# A Minibinder Against Archaeal Cgi121

The target was Cgi121, an archaeal subunit of the KEOPS complex: MTIKIIGGIAEVGDVDEFIKTMSDIARRHSVTIQALDADRTAGAEHLRFAAEKAMRSIREGRNIAEDLGLEILLYASGKRQIERALQMGISPGRNRIAIAIVGNDAERAGKDVMEFVQEAPVLDYNERKKDLIVKTFGITDAEIEAVGEGKIPELVLERVALLDIMK

The starting design was a helical minibinder of 75 residues: MKELIEYFKENPSGMLGGDIYLEQIYKEADEEIKEKIKEFMKEFAPFYIKYIKEKVKNKEKVLKRLEKFLKILEE

Backbone model:
Amino acid sequence: MTIKIIGGIAEVGDVDEFIKTMSDIARRHSVTIQALDADRTAGAEHLRFAAEKAMRSIREGRNIAEDLGLEILLYASGKRQIERALQMGISPGRNRIAIAIVGNDAERAGKDVMEFVQEAPVLDYNERKKDLIVKTFGITDAEIEAVGEGKIPELVLERVALLDIMK
Amino acid sequence: MKELIEYFKENPSGMLGGDIYLEQIYKEADEEIKEKIKEFMKEFAPFYIKYIKEKVKNKEKVLKRLEKFLKILEE
Repeated sequence: MTIKIIGGIAEVGDVDEFIKTMSDIARRHSVTIQALDADRTAGAEHLRFAAEKAMRSIREGRNIAEDLGLEILLYASGKRQIERALQMGISPGRNRIAIAIVGNDAERAGKDVMEFVQEAPVLDYNERKKDLIVKTFGITDAEIEAVGEGKIPELVLERVALLDIMK
Repeated sequence: MKELIEYFKENPSGMLGGDIYLEQIYKEADEEIKEKIKEFMKEFAPFYIKYIKEKVKNKEKVLKRLEKFLKILEE
């Protein structure tokens, strides 16, 4: 099972139409596709780890969501409630977008996704993302003092991993 | 639980803020989640203490913080 993570720019007029387009691609290739707000991601590793946790959760019957895409969103956000995890989703307009593709045909599905996403280096954590990531994941000043600002991505991965305790 | 503990034993730096985060969750959690946090920390804490003593620069401050959290879990 292959995990492909794409980062880029997408112009989203209607979120439901964009989701339907991704779903159509997913069905054609028998893969899962989940779109996320890249400004709330702490790198490709963050999303790869979330996808790995979500696949294991479903395999072991511990999943909250029946859909792998939604389970990826839950892990990526560190939230056990789907409504709260939707904060990580895309919005109308210009998105710095992350696309997680899971399945044996992920590379070919990725080529079709790229017709709707202009590839760009939006996945990595950087200082411009700090305030939004801190707010998104509820990271406290005490945590930042404990690990240092350079380790904020690790605090995000911590939340992904620790979701297993809260399920 | 064993998978989570094994993950952090292999990646102990990933837990350097985790006691702070877990304390926040613990205070507002239901009894089931509280018990899971206690179970996790009971298993992980001896390893984490050793890691902090051996690898963490400000180990005295971090150990004091962890000790406070462990005391809360015992109450």

The site on the target was mostly helical. Nonpolar Ala161, Leu162, Ile165 and Met166 followed charged Glu158 and Arg159, flanked by one patch around Phe49 and Arg56 and another around Glu143 and Val147. All structures and binding outcomes here were computed, not measured. Each candidate was compared with the parent sequence, the best design up to that point.

## The helix from target Glu158 to Met166

The first candidate carried I37Y in the binder's third helix, where Ile37 only grazed target Ile165. With this mutation, the binder's predicted hold on the target loosened greatly. Tyr37 also just grazed Ile165, so the contacts did not explain the loss.

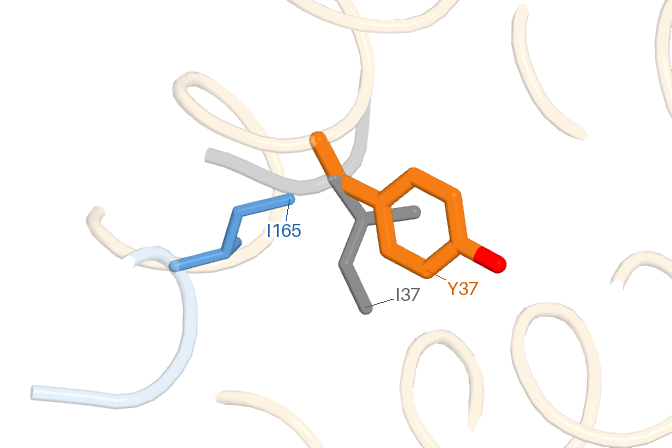
I37Y beside target Ile165, with the old side chain in gray, the new one in orange and the target in blue. The close-ups each come from a single predicted structure, whose polar contacts are dashed; the discussion ignores those that don't recur across predictions.

G18H altered a second-helix glycine whose backbone hydrogen-bonded to target Glu158. The predicted effect was weaker binding. His18 rested against Glu158 without that bond, suggesting that side-chain contact was a poor substitute for it.

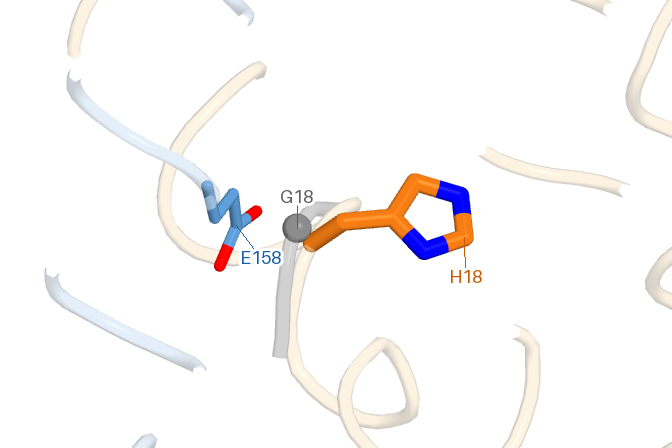
G18H beside target Glu158.

Y21Q replaced a second-helix tyrosine that lay against target Arg159 and Leu162. Introduced into this binder, it was a major setback for modelled binding. Gln21 still touched Arg159 and gained a hydrogen bond to it, but no longer reached Leu162. Covering that leucine with a ring was probably worth more than the new bond.

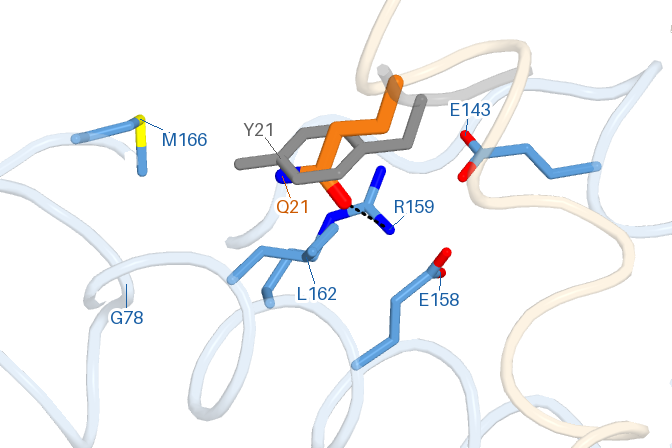
Y21Q among target residues including Arg159, Leu162 and Met166.

K36Y changed a third-helix lysine that touched target Ile165 and hydrogen-bonded to the backbone of target Lys167. For this variant, computed affinity declined. Tyr36 kept the Ile165 contact but lost the bond, and binder Phe40 parted from Ile165. Either loss could have contributed.

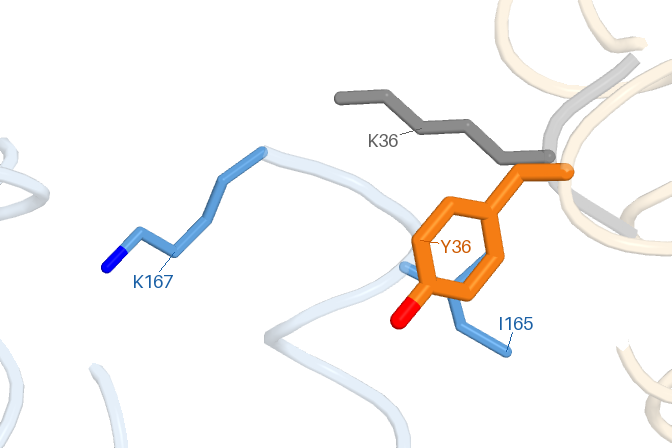
K36Y with target Ile165 and Lys167.

## The binder's first helix and amino terminus

F8Y, made like the earlier mutations in the starting design, added a hydroxyl to a first-helix ring resting on target Ala161 and Leu162. With it in place, predicted binding was stronger than for the parent sequence, and F8Y was carried forward. Tyr8 kept the same partners, while binder Tyr7 lost touch with Ala161. These contacts offered no clear reason for the gain.

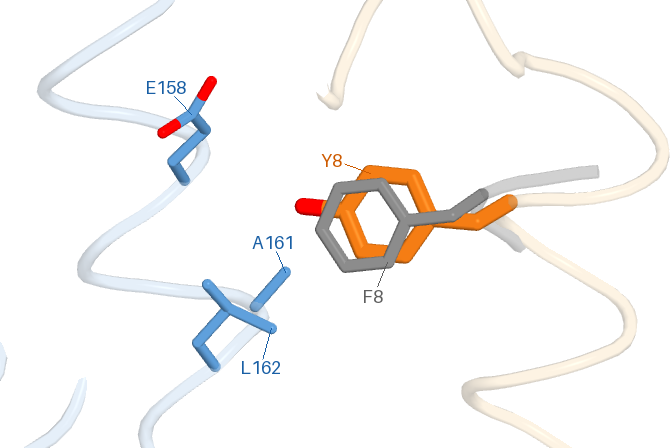
F8Y with target Glu158, Ala161 and Leu162.

L4H replaced a leucine one turn earlier, which sat against target Ala161 and Ile165. Following this mutation, the modelled complex showed severely impaired binding. His4 hydrogen-bonded to the Ala161 backbone and touched target Asp164 and Ile165. A polar ring apparently suited this largely nonpolar spot less well than leucine did.

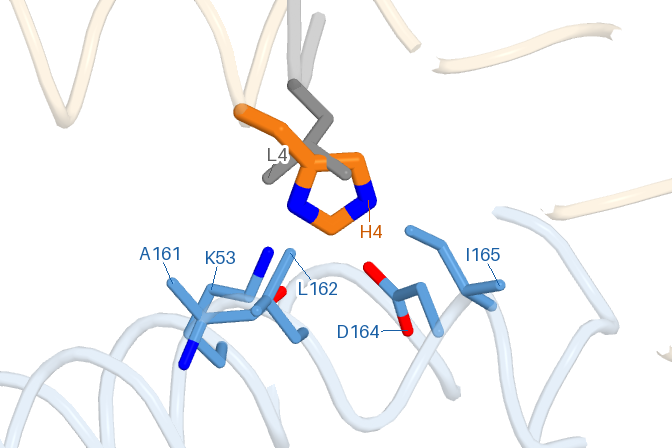
L4H among target residues including Ala161, Asp164 and Ile165.

M1Y altered the binder's amino-terminal loop, where Met1 brushed target Ile165. With tyrosine there, the predicted hold loosened sharply. Tyr1 made equally faint contact, and binder Met15 lost touch with target Leu162, but neither clearly accounted for so large an effect.

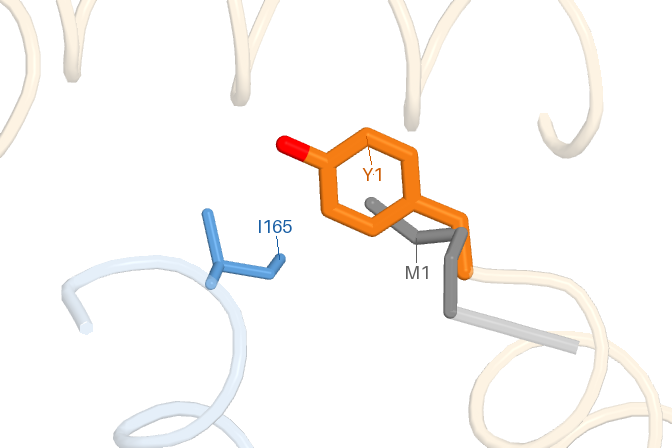
M1Y beside target Ile165.

## The flanking patches and the nonpolar center

G17I placed a branched side chain in the second helix, where Gly17 lightly touched target Glu143, Val147 and Glu158. The expected effect was much weaker binding. Ile17 pressed against those residues and target Leu155, while the contact between binder Met15 and target Leu162 disappeared. The added bulk may have obstructed a close approach that glycine allowed.

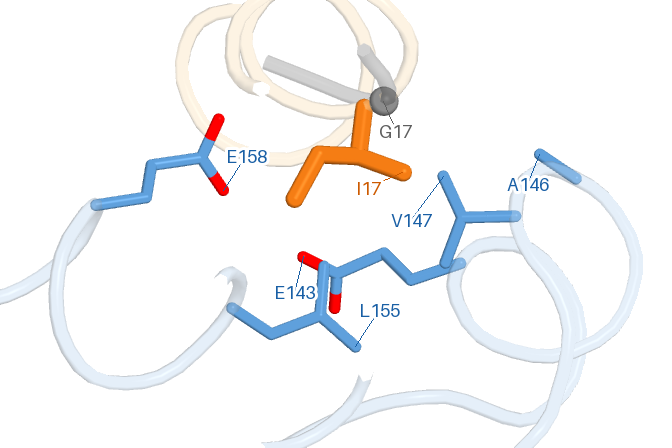
G17I with target Glu143, Ala146, Val147, Leu155 and Glu158.

E3D shortened a first-helix glutamate that lay against target Arg56 in a salt bridge, near the like charge of target Glu60. In this binder, it was a neutral change for predicted binding and was not kept. Asp3 preserved those contacts and added a bridge to target Arg62, suggesting that either acid could serve. Binder Met15 again left target Leu162, so that loss alone was unlikely to explain the earlier setbacks.

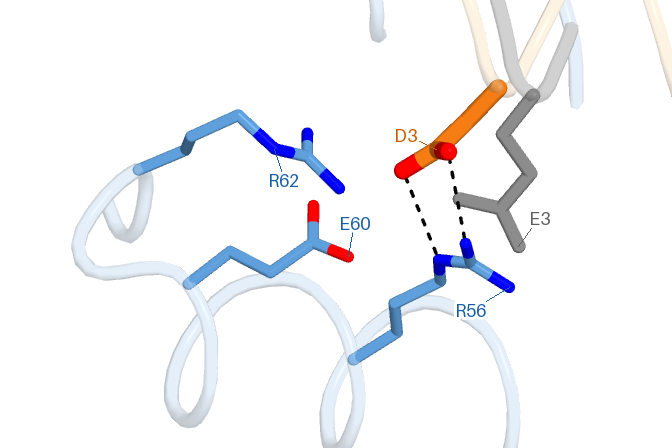
E3D with target Arg56, Glu60 and Arg62.

L4F put an aromatic ring where binder Leu4 met target Ala161 and Ile165. For this variant, computed affinity fell steeply. Phe4 kept those partners and also reached target Leu162. Nonpolar character was evidently not enough, and the position probably depended on leucine's size and shape.

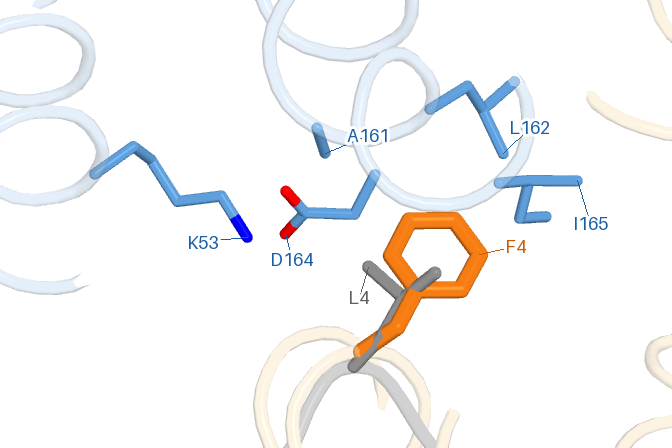
L4F among target residues including Ala161, Leu162 and Ile165.

L16I moved the branch point of a second-helix side chain that only skimmed target Val147 and Glu158. With it in place, modelled binding was stronger than for the parent sequence, and L16I joined F8Y. Ile16 lay against target Val147, Lys151, Glu154 and Leu155, and the backbones of binder Ile16 and Gly17 hydrogen-bonded to Glu158. Binder Leu22 also met target Ile165, and binder Gln24 bonded to target Thr140. The altered shape may have seated the whole helix better.

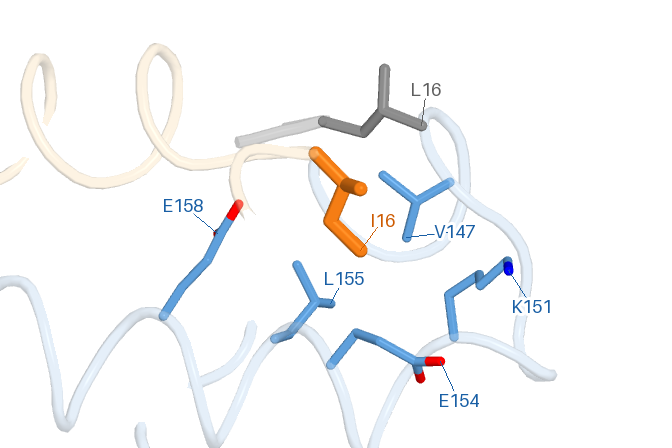
L16I with target Val147, Lys151, Glu154, Leu155 and Glu158.

L4R introduced a charge at binder Leu4, which now touched target Ala161, Asp164 and Ile165. Following this mutation, the complex showed greatly impaired predicted binding. Arg4 hydrogen-bonded to the Asp164 backbone and stayed on Ile165, but left Ala161 and formed no salt bridge. Binder Ile16 also lost target Glu154 and Leu155. Like histidine and phenylalanine, arginine seemed a poor match for a spot suited to a compact aliphatic group.

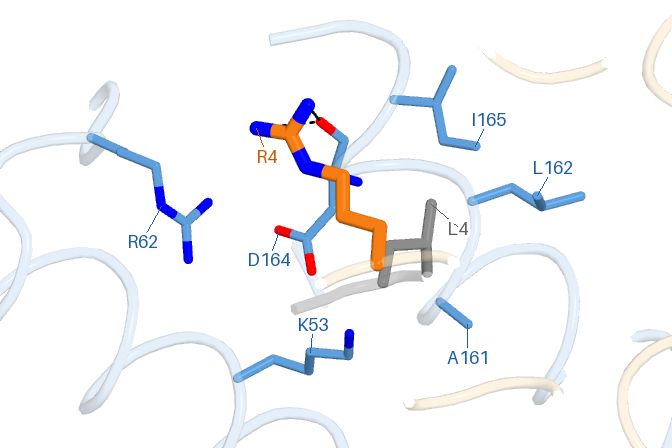
L4R among target residues including Ala161, Asp164 and Ile165.

## The periphery and the surroundings of target Glu158

E28N removed a charge from the second helix, where Glu28 had no consistent contact with the target. With this mutation, the predicted hold tightened, and E28N entered the parent sequence. Asn28 had no consistent partner either. Elsewhere, binder Tyr8 gained a hydrogen bond to target Glu158, binder Tyr7 regained target Ala161, and binder Leu4 shifted from Ala161 to target Leu162. Binder Ile16 lost target Val147 and Lys151. The benefit was presumably indirect, and its cause remained unclear.

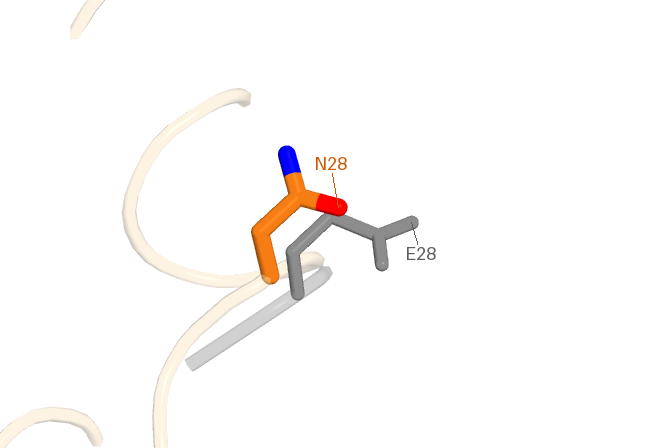
E28N, with no target residue near enough to be drawn.

Y8R replaced the first-helix tyrosine, which now bonded to target Glu158 and lay across it, Ala161 and Leu162. For this variant, expected affinity dropped markedly. Arg8 formed a salt bridge with Glu158 but gave up Ala161 and Leu162. Phenylalanine and tyrosine had both covered those residues, so nonpolar coverage probably mattered more than charge pairing.

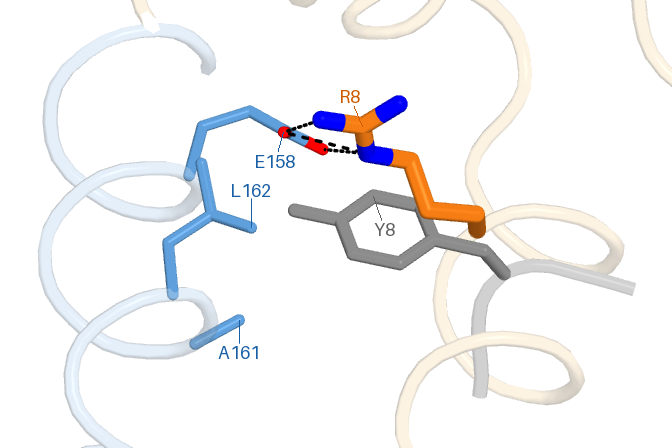
Y8R with target Glu158, Ala161 and Leu162.

G17R put a long, charged side chain at binder Gly17, then in faint contact with target Glu143, Val147 and Leu155. With it in place, computed binding was far weaker than for the parent sequence. Arg17 touched target Ala146 and Val147, and its backbone bonded to target Glu158. The binder's first helix lost contacts, including a salt bridge from its Glu3 to target Lys53. As with isoleucine, bulk here may have disturbed the binder's seating.

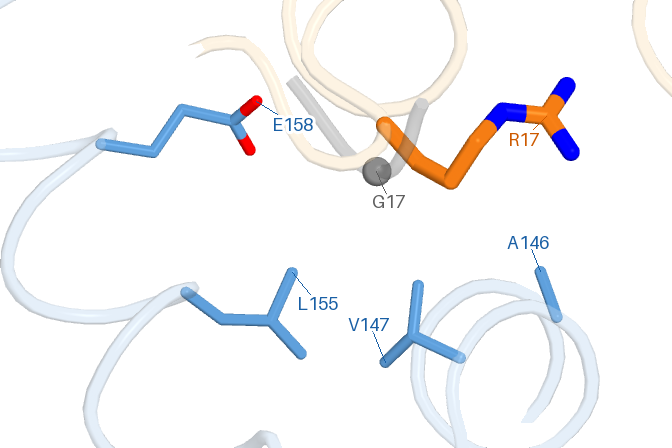
G17R with target Ala146, Val147, Leu155 and Glu158.

## The interface as a whole

The best design, F8Y/L16I/E28N, was predicted to bind far better than the start, with a confidently modelled interface: MKELIEYYKENPSGMIGGDIYLEQIYKNADEEIKEKIKEFMKEFAPFYIKYIKEKVKNKEKVLKRLEKFLKILEE

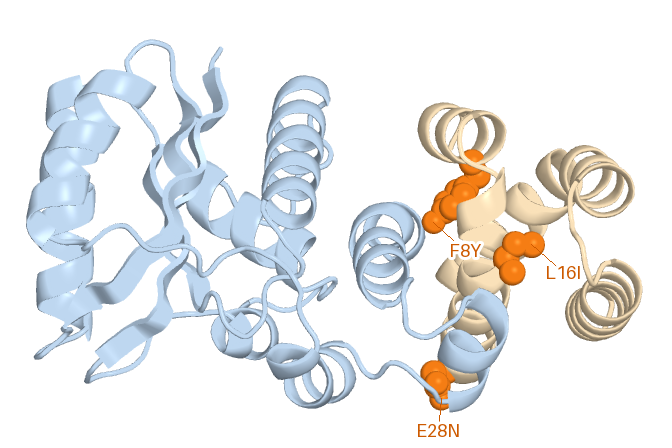
The final complex, with the target in pale blue, the binder in pale orange and the F8Y/L16I/E28N side chains as orange spheres.

The predictions favored a binder that covered target Ala161, Leu162, Ile165 and Met166 with well-fitted nonpolar surfaces. On the binder, this meant leucine at position 4 and aromatic rings at 8 and 21, with tyrosine the best residue tried at both. Binder Tyr7, Leu22, Ile25, Ile33, Ile37 and Phe40 completed that cover, while Ile20 met target Ala142 and Glu143.

Around this center, the predictions favored isoleucine at binder position 16, glycine at 17 and 18, and lysine at 36 to reach the target backbone. Either acid served at position 3, facing the target's basic patch, and asparagine was preferred to glutamate at 28. They disfavored bulk at the glycines, tyrosine at 1, 36 or 37, rings or arginine at 4, and giving up nonpolar coverage for a new hydrogen bond or salt bridge.